Side-chain swaps in a minibinder against a Pseudonocardia CBS domain-containing protein

The target is a CBS domain-containing protein from Pseudonocardia.

Target sequence: MKAGDIVEQLPTVTTADLVSTAVRLMAQAHLPGLIIVDEQSRPRTVLPGTQVLRLSVPRTHQEDPALVRTIDEPHADAFWQELGDLTVGDCLPRPPARPATVPPEATLLEVAALMARLRSPLVAVVDRAGVLVGAITLERLLRTLAAAEPGG

Starting minibinder sequence: HNEEEEAEESFKPVLAVILSLVRDIRQYMIEEAGELSNEEIEEELEEMFEEIKEWALERVAEEYKDIVEGFLDLMFEESLFEILLAKAQ

Folding the sequences together gives this model.
């Protein structure tokens, strides 16, 4: 079984999209992150969901170098208000991390090793032109590896 | 020695157990999230994941330990995101 056999069609975003849109997509699709694509549908990087949580800092606290790493607010409105008009591009490291990519012919163990080494919540599957075919989540990979064990 | 076949046989069952435990932990922590601070959630989750990591690394061959550790680190981050997002909504 190869990467192309388990790849899924998952929503993507661009650097121009709002972070709030990206987070809503992750919540609705139960995804731990999203692949960020360019205008030619080539993956540029991965936005992990926890990256958004770690950057969720009140805008009025720019003097304090000890930033809040996670949201400690029980009200949903405060969380969404702090995201404001931030774009995905505003939240990326500089330079952005290269995306974890594989061709459809990659073995599941190659996908597993890459995902684990890079600590990437998604692996992009790309064609020979580097265009996104789809993505593999850790949960999809684990379920496939666990179920692929020979019948006993 | 011929540990590779035994290592692969133990690797997949360990992954199946991890998948089940982590799903149960996420469900449990989401139910408790409203009574805990974000720091308390992260600390409790970290303690549970350290126990899983210790259990798993004792049971897989050396060649799979980096993969299993990477997976557990990812699952911790994904669990934290899911729990805190649920709390915020």
């Amino acid at each position: 079984m190869k990467a192309g056999d388990i790849v899924e069609q998952l929503p993507t975003v661009t650097t121009a999209d709002l972070v709030s849109t990206a987070v809503r997509l992750m919540a609705q699709a139960h995804l731990p992150g999203l692949i960020i694509v360019d205008e030619q549908s080539r993956p540029r990087t991965v936005l992990p969901g926890t990256q958004v949580l770690r950057l969720s800092v009140p805008r009025t606290h720019q003097e304090d170098p000890a930033l809040v790493r996670t949201i400690d607010e029980p009200h949903a409105d405060a969380f969404w208000q702090e995201l404001g008009d931030l774009t995905v591009g505003d939240c990326l490291p500089r330079p952005p991390a290269r995306p974890a990519t594989v061709p459809p012919e990659a073995t599941l163990l190659e996908v597993a090793a890459l995902m684990a080494r890079l600590r990437s919540p998604l692996v992009a599957v790309v064609d020979r032109a580097g265009v996104l075919v789809g993505a593999i989540t850790l949960e999809r990979l684990l379920r496939t590896l666990a179920a692929a064990e020979p019948g006993g | 020695h011929n540990e590779e076949e035994e290592a692969e046989e133990s690797f997949k069952p360990v992954l199946a157990v991890i998948l089940s435990l982590v799903r149960d932990i996420r469900q449990y922590m989401i139910e408790e999230a409203g009574e805990l601070s974000n720091e308390e959630i992260e600390e409790e989750l970290e303690e549970m994941f350290e126990e899983i990591k210790e259990w798993a690394l004792e049971r897989v061959a050396e060649e799979y330990k980096d993969i299993v550790e990477g997976f557990l680190d990812l699952m911790f981050e994904e669990s934290l995101f899911e729990i805190l997002l649920a709390k915020a909504q």

All structures and binding outcomes described here come from computation, not from experiment.

The first variant, K12R + E78H, is predicted to boost binding over the starting design. In the binder's first helix, Lys12 only grazes the target, whereas Arg12 hydrogen bonds to the backbone of target Ala148. In the third helix, His78 keeps the contact Glu78 has with target Pro32, adds Leu31 and hydrogen bonds to the backbone of target His30. Binder Arg26 also gains a salt bridge with target Glu139, and binder Glu82 a hydrogen bond to His30. Either swap could be responsible, and both are carried forward as the working design.

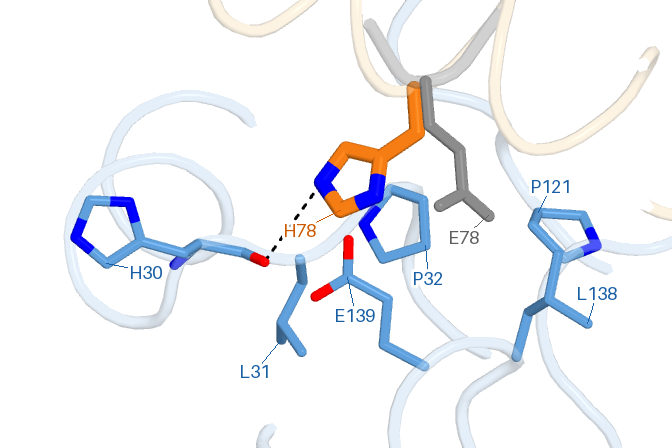
E78H is shown near target His30, Leu31 and Pro32, with the old side chain gray, the new one orange and target residues blue. The close-ups each come from a single predicted structure, whose polar contacts are dashed; the text counts only contacts that most of the models share.

With S37Y + L85M, computed binding stays about level. Binder loop residue Ser37 rests against target Glu73, but tyrosine there finds no lasting partner. Near the end of the third helix, Met85 keeps leucine's contact with target Val23 and trades Ala27 for Phe79 and Trp80, plausibly an even exchange of nonpolar surface. Neither swap is kept.

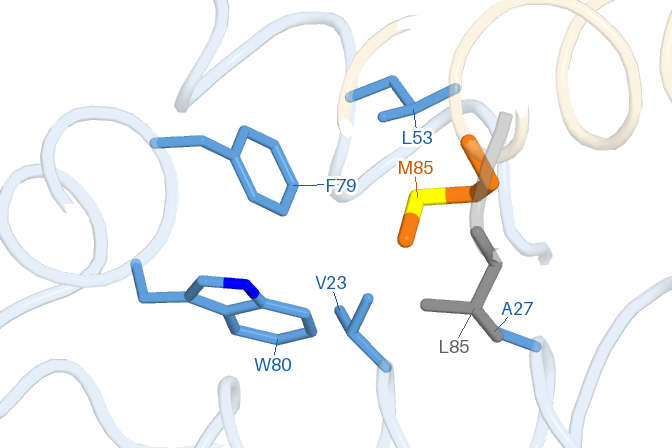
L85M is shown with target Val23, Ala27, Phe79 and Trp80.

L15S + L85Y is, by the model, about as likely to bind as the working design. In the first helix, Leu15 lies against target Leu142, Leu145 and Ala146, a patch the small serine hardly reaches. Tyr85 retains target Val23 and Ala27 and adds Trp80. Binder Phe11 now meets target Leu145, which may help compensate for the missing leucine. The working design stands.

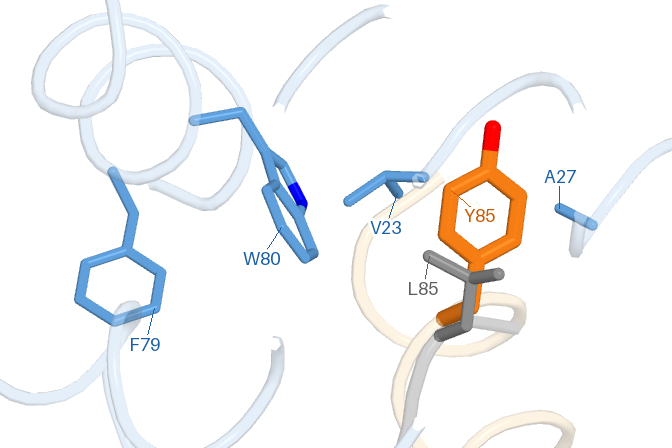
L85Y appears beside target Val23, Ala27, Phe79 and Trp80.

E82M + L84T leaves the predicted stability of the complex essentially unchanged. Met82 gives up the glutamate's hydrogen bond to target His30, while Thr84, also in the third helix, touches target Leu53 just as leucine does. That hydrogen bond therefore seems to contribute little. The swaps are not adopted.

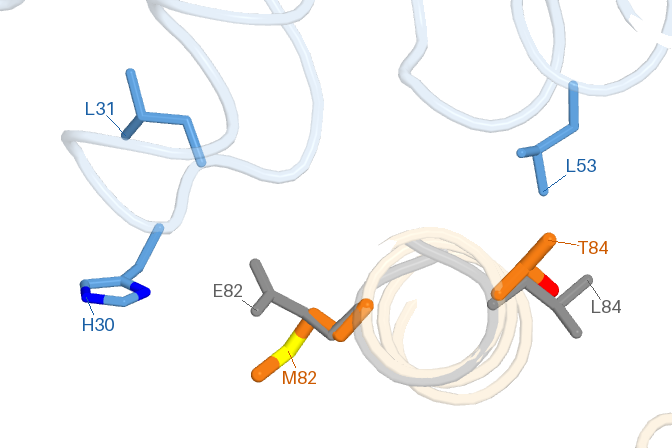
E82M + L84T is drawn with target His30, Leu31 and Leu53.

E39D + L74M has no appreciable effect on computed binding. Shortening the acid at position 39, in the second helix, removes a contact with target Arg69. In the third helix, Met74 occupies the same pocket as Leu74, formed by target Met115, Arg119, Ser120, Pro121 and Leu138. A flexible nonpolar side chain of similar size apparently serves equally well. The working design retains Glu39 and Leu74.

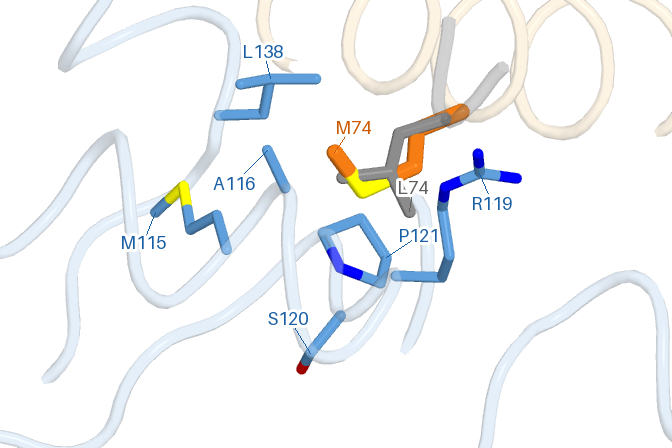
L74M is shown among target Met115, Arg119, Ser120, Pro121 and Leu138.

D66Q + F71Q is predicted to destabilize the complex. Both positions lie in the third helix, where Asp66 has no stable contact and Gln66 merely brushes target Ala116. Phe71 sits against target Ala112, Leu138 and Leu142. Gln71 still reaches both leucines and hydrogen bonds to the Ala112 backbone, but it puts a polar amide on a hydrophobic patch. Losing the aromatic ring is the likelier cause, although the swaps are not tested separately. Both are dropped.

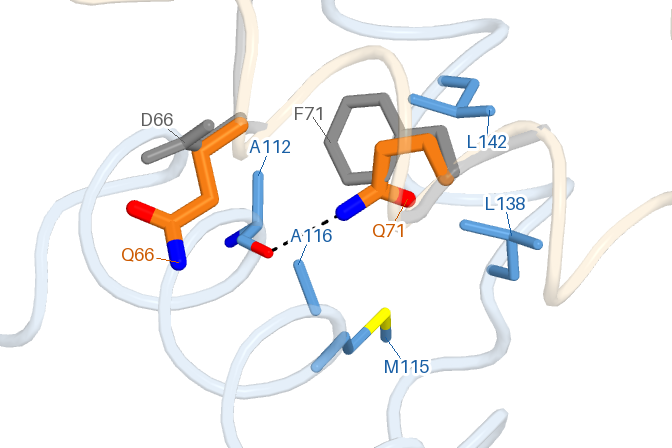
D66Q + F71Q appears with target Ala112, Ala116, Leu138 and Leu142.

For L19S + L74A, computed binding goes down sharply. Leu19, in the first helix, lies against target Leu142 and Arg143, and serine holds neither contact. Ala74 is too short to fill the pocket around target Met115 and Pro121. The hydrogen bonds from binder His78 and Glu82 to target His30 also disappear. Removing two leucines probably costs considerable hydrophobic burial, though the share of each is unknown. Both leucines stay.

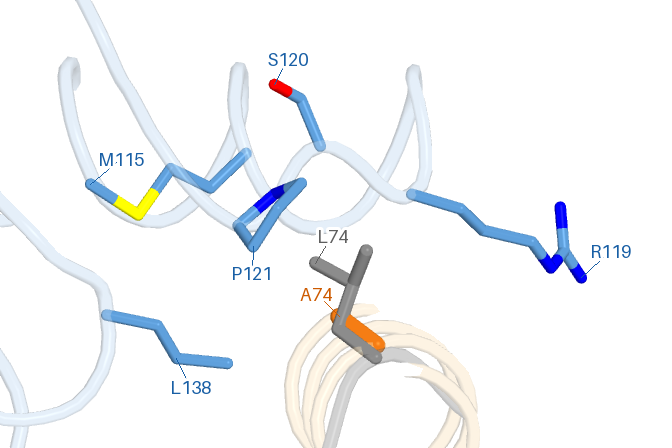
L74A is drawn with target Met115, Arg119, Ser120, Pro121 and Leu138.

The variant N38D + H78E is less likely to bind, by the model. Asn38, in the second helix, only skims the target, and Asp38 makes no persistent contact. Returning position 78 to glutamate preserves contact with target Pro32 but loses Leu31 and the hydrogen bond to the His30 backbone. The salt bridge between binder Arg26 and target Glu139 goes too. A charged glutamate cannot donate a hydrogen bond as histidine can, and it may be repelled by Glu139. The working design is unchanged.

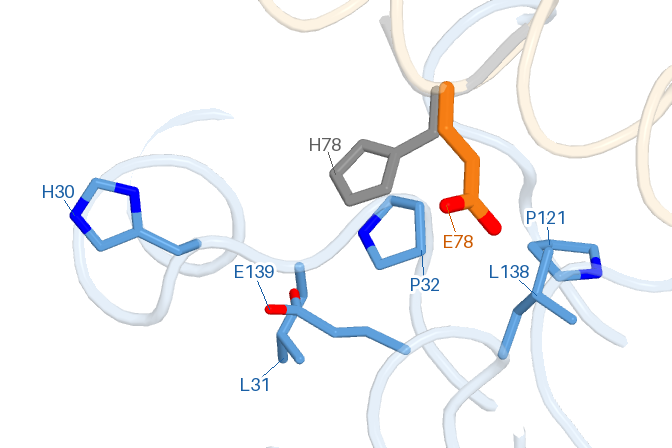
H78E is shown near target His30, Leu31, Pro32 and Glu139.

E82S + Q89G is predicted neither to boost nor to diminish binding. Ser82 loses the hydrogen bond to target His30, and the binder's last residue has only a glancing contact with target Trp80, whether it is glutamine or glycine. Together with the earlier methionine swap, this suggests that Glu82 is dispensable. Neither swap is carried forward.

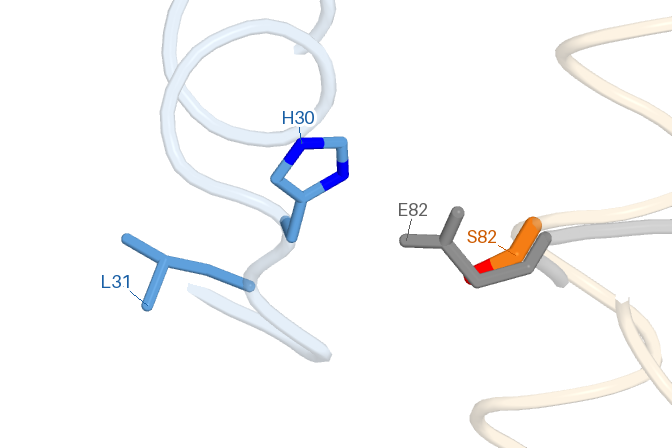
E82S appears beside target His30 and Leu31.

F81Y + Q89N is predicted to diminish binding greatly. Phe81, in the third helix, nestles against target Met26, Gly49 and Leu53. Tyr81 exchanges Met26 for Thr50, and both hydrogen bonds to target His30 are lost. Binder Asn89 remains peripheral, so the more plausible cause is that the added hydroxyl fits poorly in a largely nonpolar site and disturbs neighboring contacts. Both swaps are discarded.

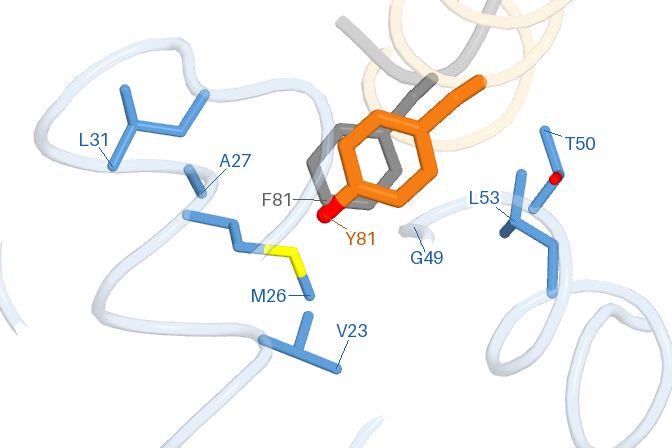
F81Y is drawn with target Met26, Gly49, Thr50 and Leu53.

F71W + M75L is predicted to stabilize the complex. Trp71 keeps the phenylalanine's contacts with target Ala112, Leu138 and Leu142 and adds a hydrogen bond to the Ala112 backbone. Unlike glutamine, tryptophan can donate that bond while still presenting a broad aromatic face. One helical turn away, Leu75 meets target Leu138 and Glu139, whereas Met75 meets Leu142. Binder His78 also gains a hydrogen bond to target Glu139, and binder Glu8 a contact with target Leu145. The gain cannot be assigned to one swap, and both enter the working design.

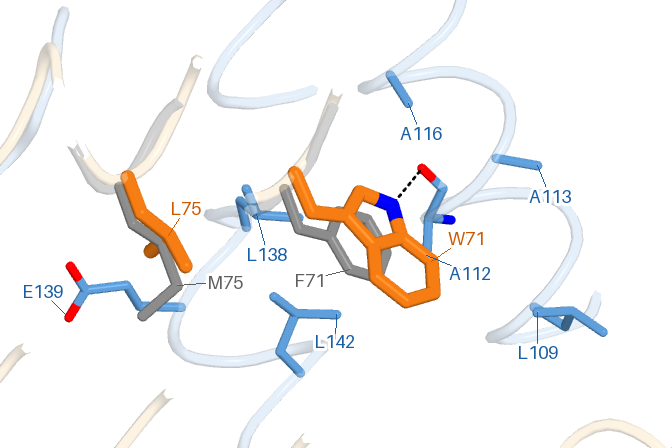
F71W + M75L is shown with target Ala112, Leu138, Glu139 and Leu142.

With A16V + A88R, computed binding is about that of the updated working design. Val16, in the first helix, makes fuller contact with target Ala146 than alanine does. At the end of the third helix, Arg88 still touches target Phe79 but lacks the main-chain hydrogen bond between Ala88 and target Ala76. These small changes may offset one another, and neither swap is kept.

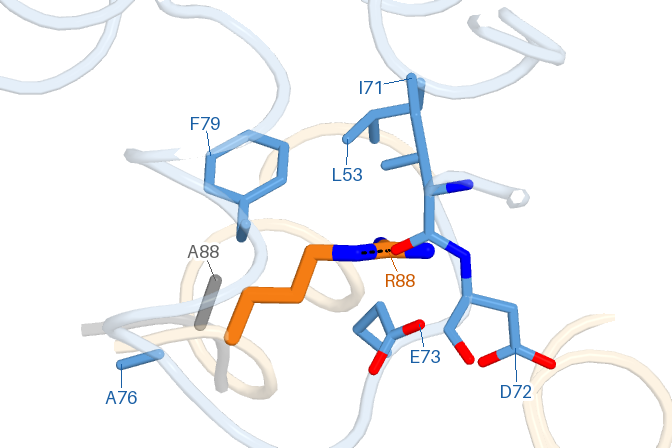
A88R appears with target Asp72, Glu73, Ala76 and Phe79.

N38D + E42Q makes no real difference to the predicted stability of the complex. Neither of these second-helix positions has a lasting partner on the target before or after the swaps, which presumably explains why moving a negative charge between them matters so little. The working design stays as it is.

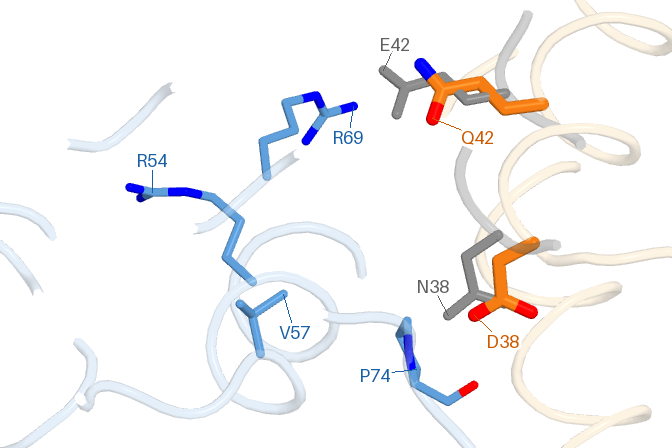
N38D + E42Q is drawn with target Arg54, Val57, Arg69 and Pro74.

By the model, E9I + A88I is roughly as likely to bind as the working design. Position 9, in the first helix, does not engage the target with either side chain. Ile88 retains target Phe79 but loses the main-chain bond to Ala76, and binder Leu85 no longer reaches Phe79. The extra nonpolar bulk seems to add nothing, and the swaps are set aside.

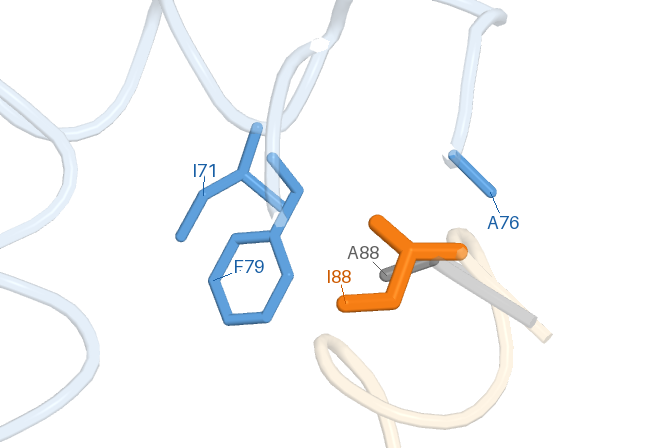
A88I is shown beside target Ile71, Ala76 and Phe79.

E5M + L74Y is predicted to destabilize the complex severely. Position 5, in the first helix, has no persistent contact in either form. Tyr74 hydrogen bonds to the backbone of target Arg119 and Ser120 and reaches Ala116, but gives up Met115 and Leu138. Binder Leu75 loses target Leu138 and Glu139, and binder His78 its bond to target His30. The ring is probably too large for the pocket, and its new hydrogen bonds appear not to repay the lost packing. Neither swap is adopted.

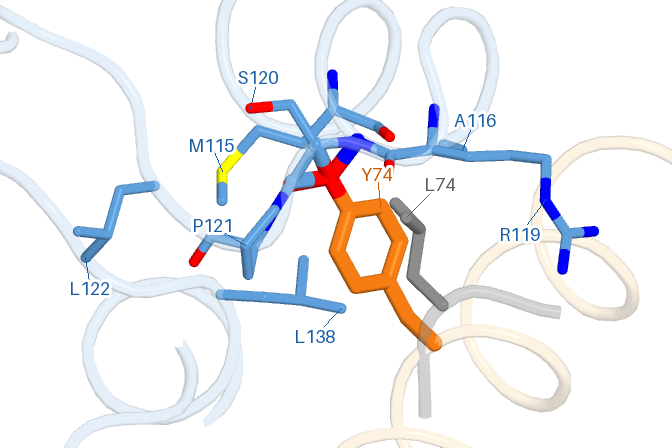
L74Y appears among target Met115, Ala116, Arg119, Ser120, Pro121 and Leu138.

For H1Q + A88Y, computed binding holds about steady. The binder's first residue has no stable contact either way. Tyr88 keeps target Phe79, spreads over Leu53, His75 and Ala76, and replaces the main-chain bond to Ala76 with a hydrogen bond to Trp80. The contacts do not explain why this larger footprint brings no gain. The swaps are not kept.

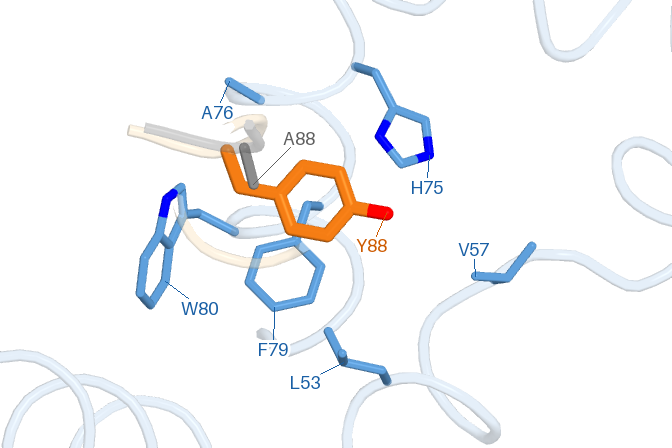
A88Y is drawn with target Leu53, His75, Ala76, Phe79 and Trp80.

The best design overall carries K12R + F71W + M75L + E78H. It is far more likely to bind than the starting design, by the model, and its interface is predicted with confidence.

Final minibinder sequence: HNEEEEAEESFRPVLAVILSLVRDIRQYMIEEAGELSNEEIEEELEEMFEEIKEWALERVAEEYKDIVEGWLDLLFEHSLFEILLAKAQ

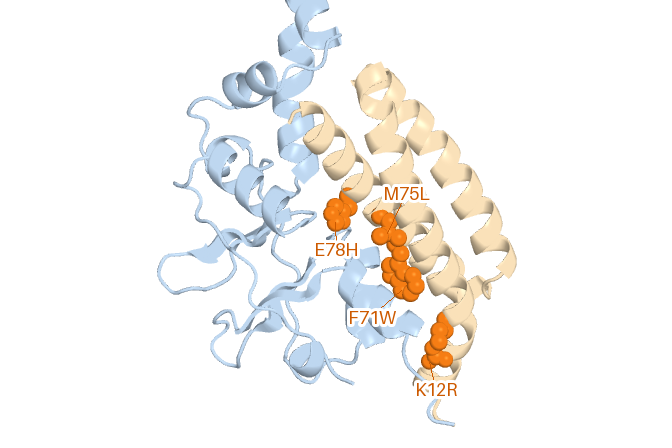
The final complex is shown with the target pale blue, the binder pale orange and the side chains that differ from the start as orange spheres.

The predictions favor a binder whose third helix presents a closely fitted, mostly nonpolar face. Position 71 suits an aromatic ring against target Ala112, Leu138 and Leu142, with tryptophan alongside binder Leu75 the best combination tried. Position 74 calls for a medium-sized nonpolar side chain, leucine or methionine, in the pocket by target Met115 and Pro121. Histidine is favored at 78, where it bonds to target His30 and Glu139, and phenylalanine at 81, against target Met26 and Leu53. From the first helix, the favored design places Leu19 on target Leu142 and Arg143, and Arg12 on the target backbone near Ala148. Binder positions 82, 84, 85 and 88 tolerate the replacements tried without benefiting from them.

Although every swap is tested as part of a pair, the predictions argue against glutamine at 71, alanine or tyrosine at 74, glutamate at 78, tyrosine at 81 and possibly serine at 19. They favor new hydrogen bonds only where the surrounding nonpolar fit is preserved.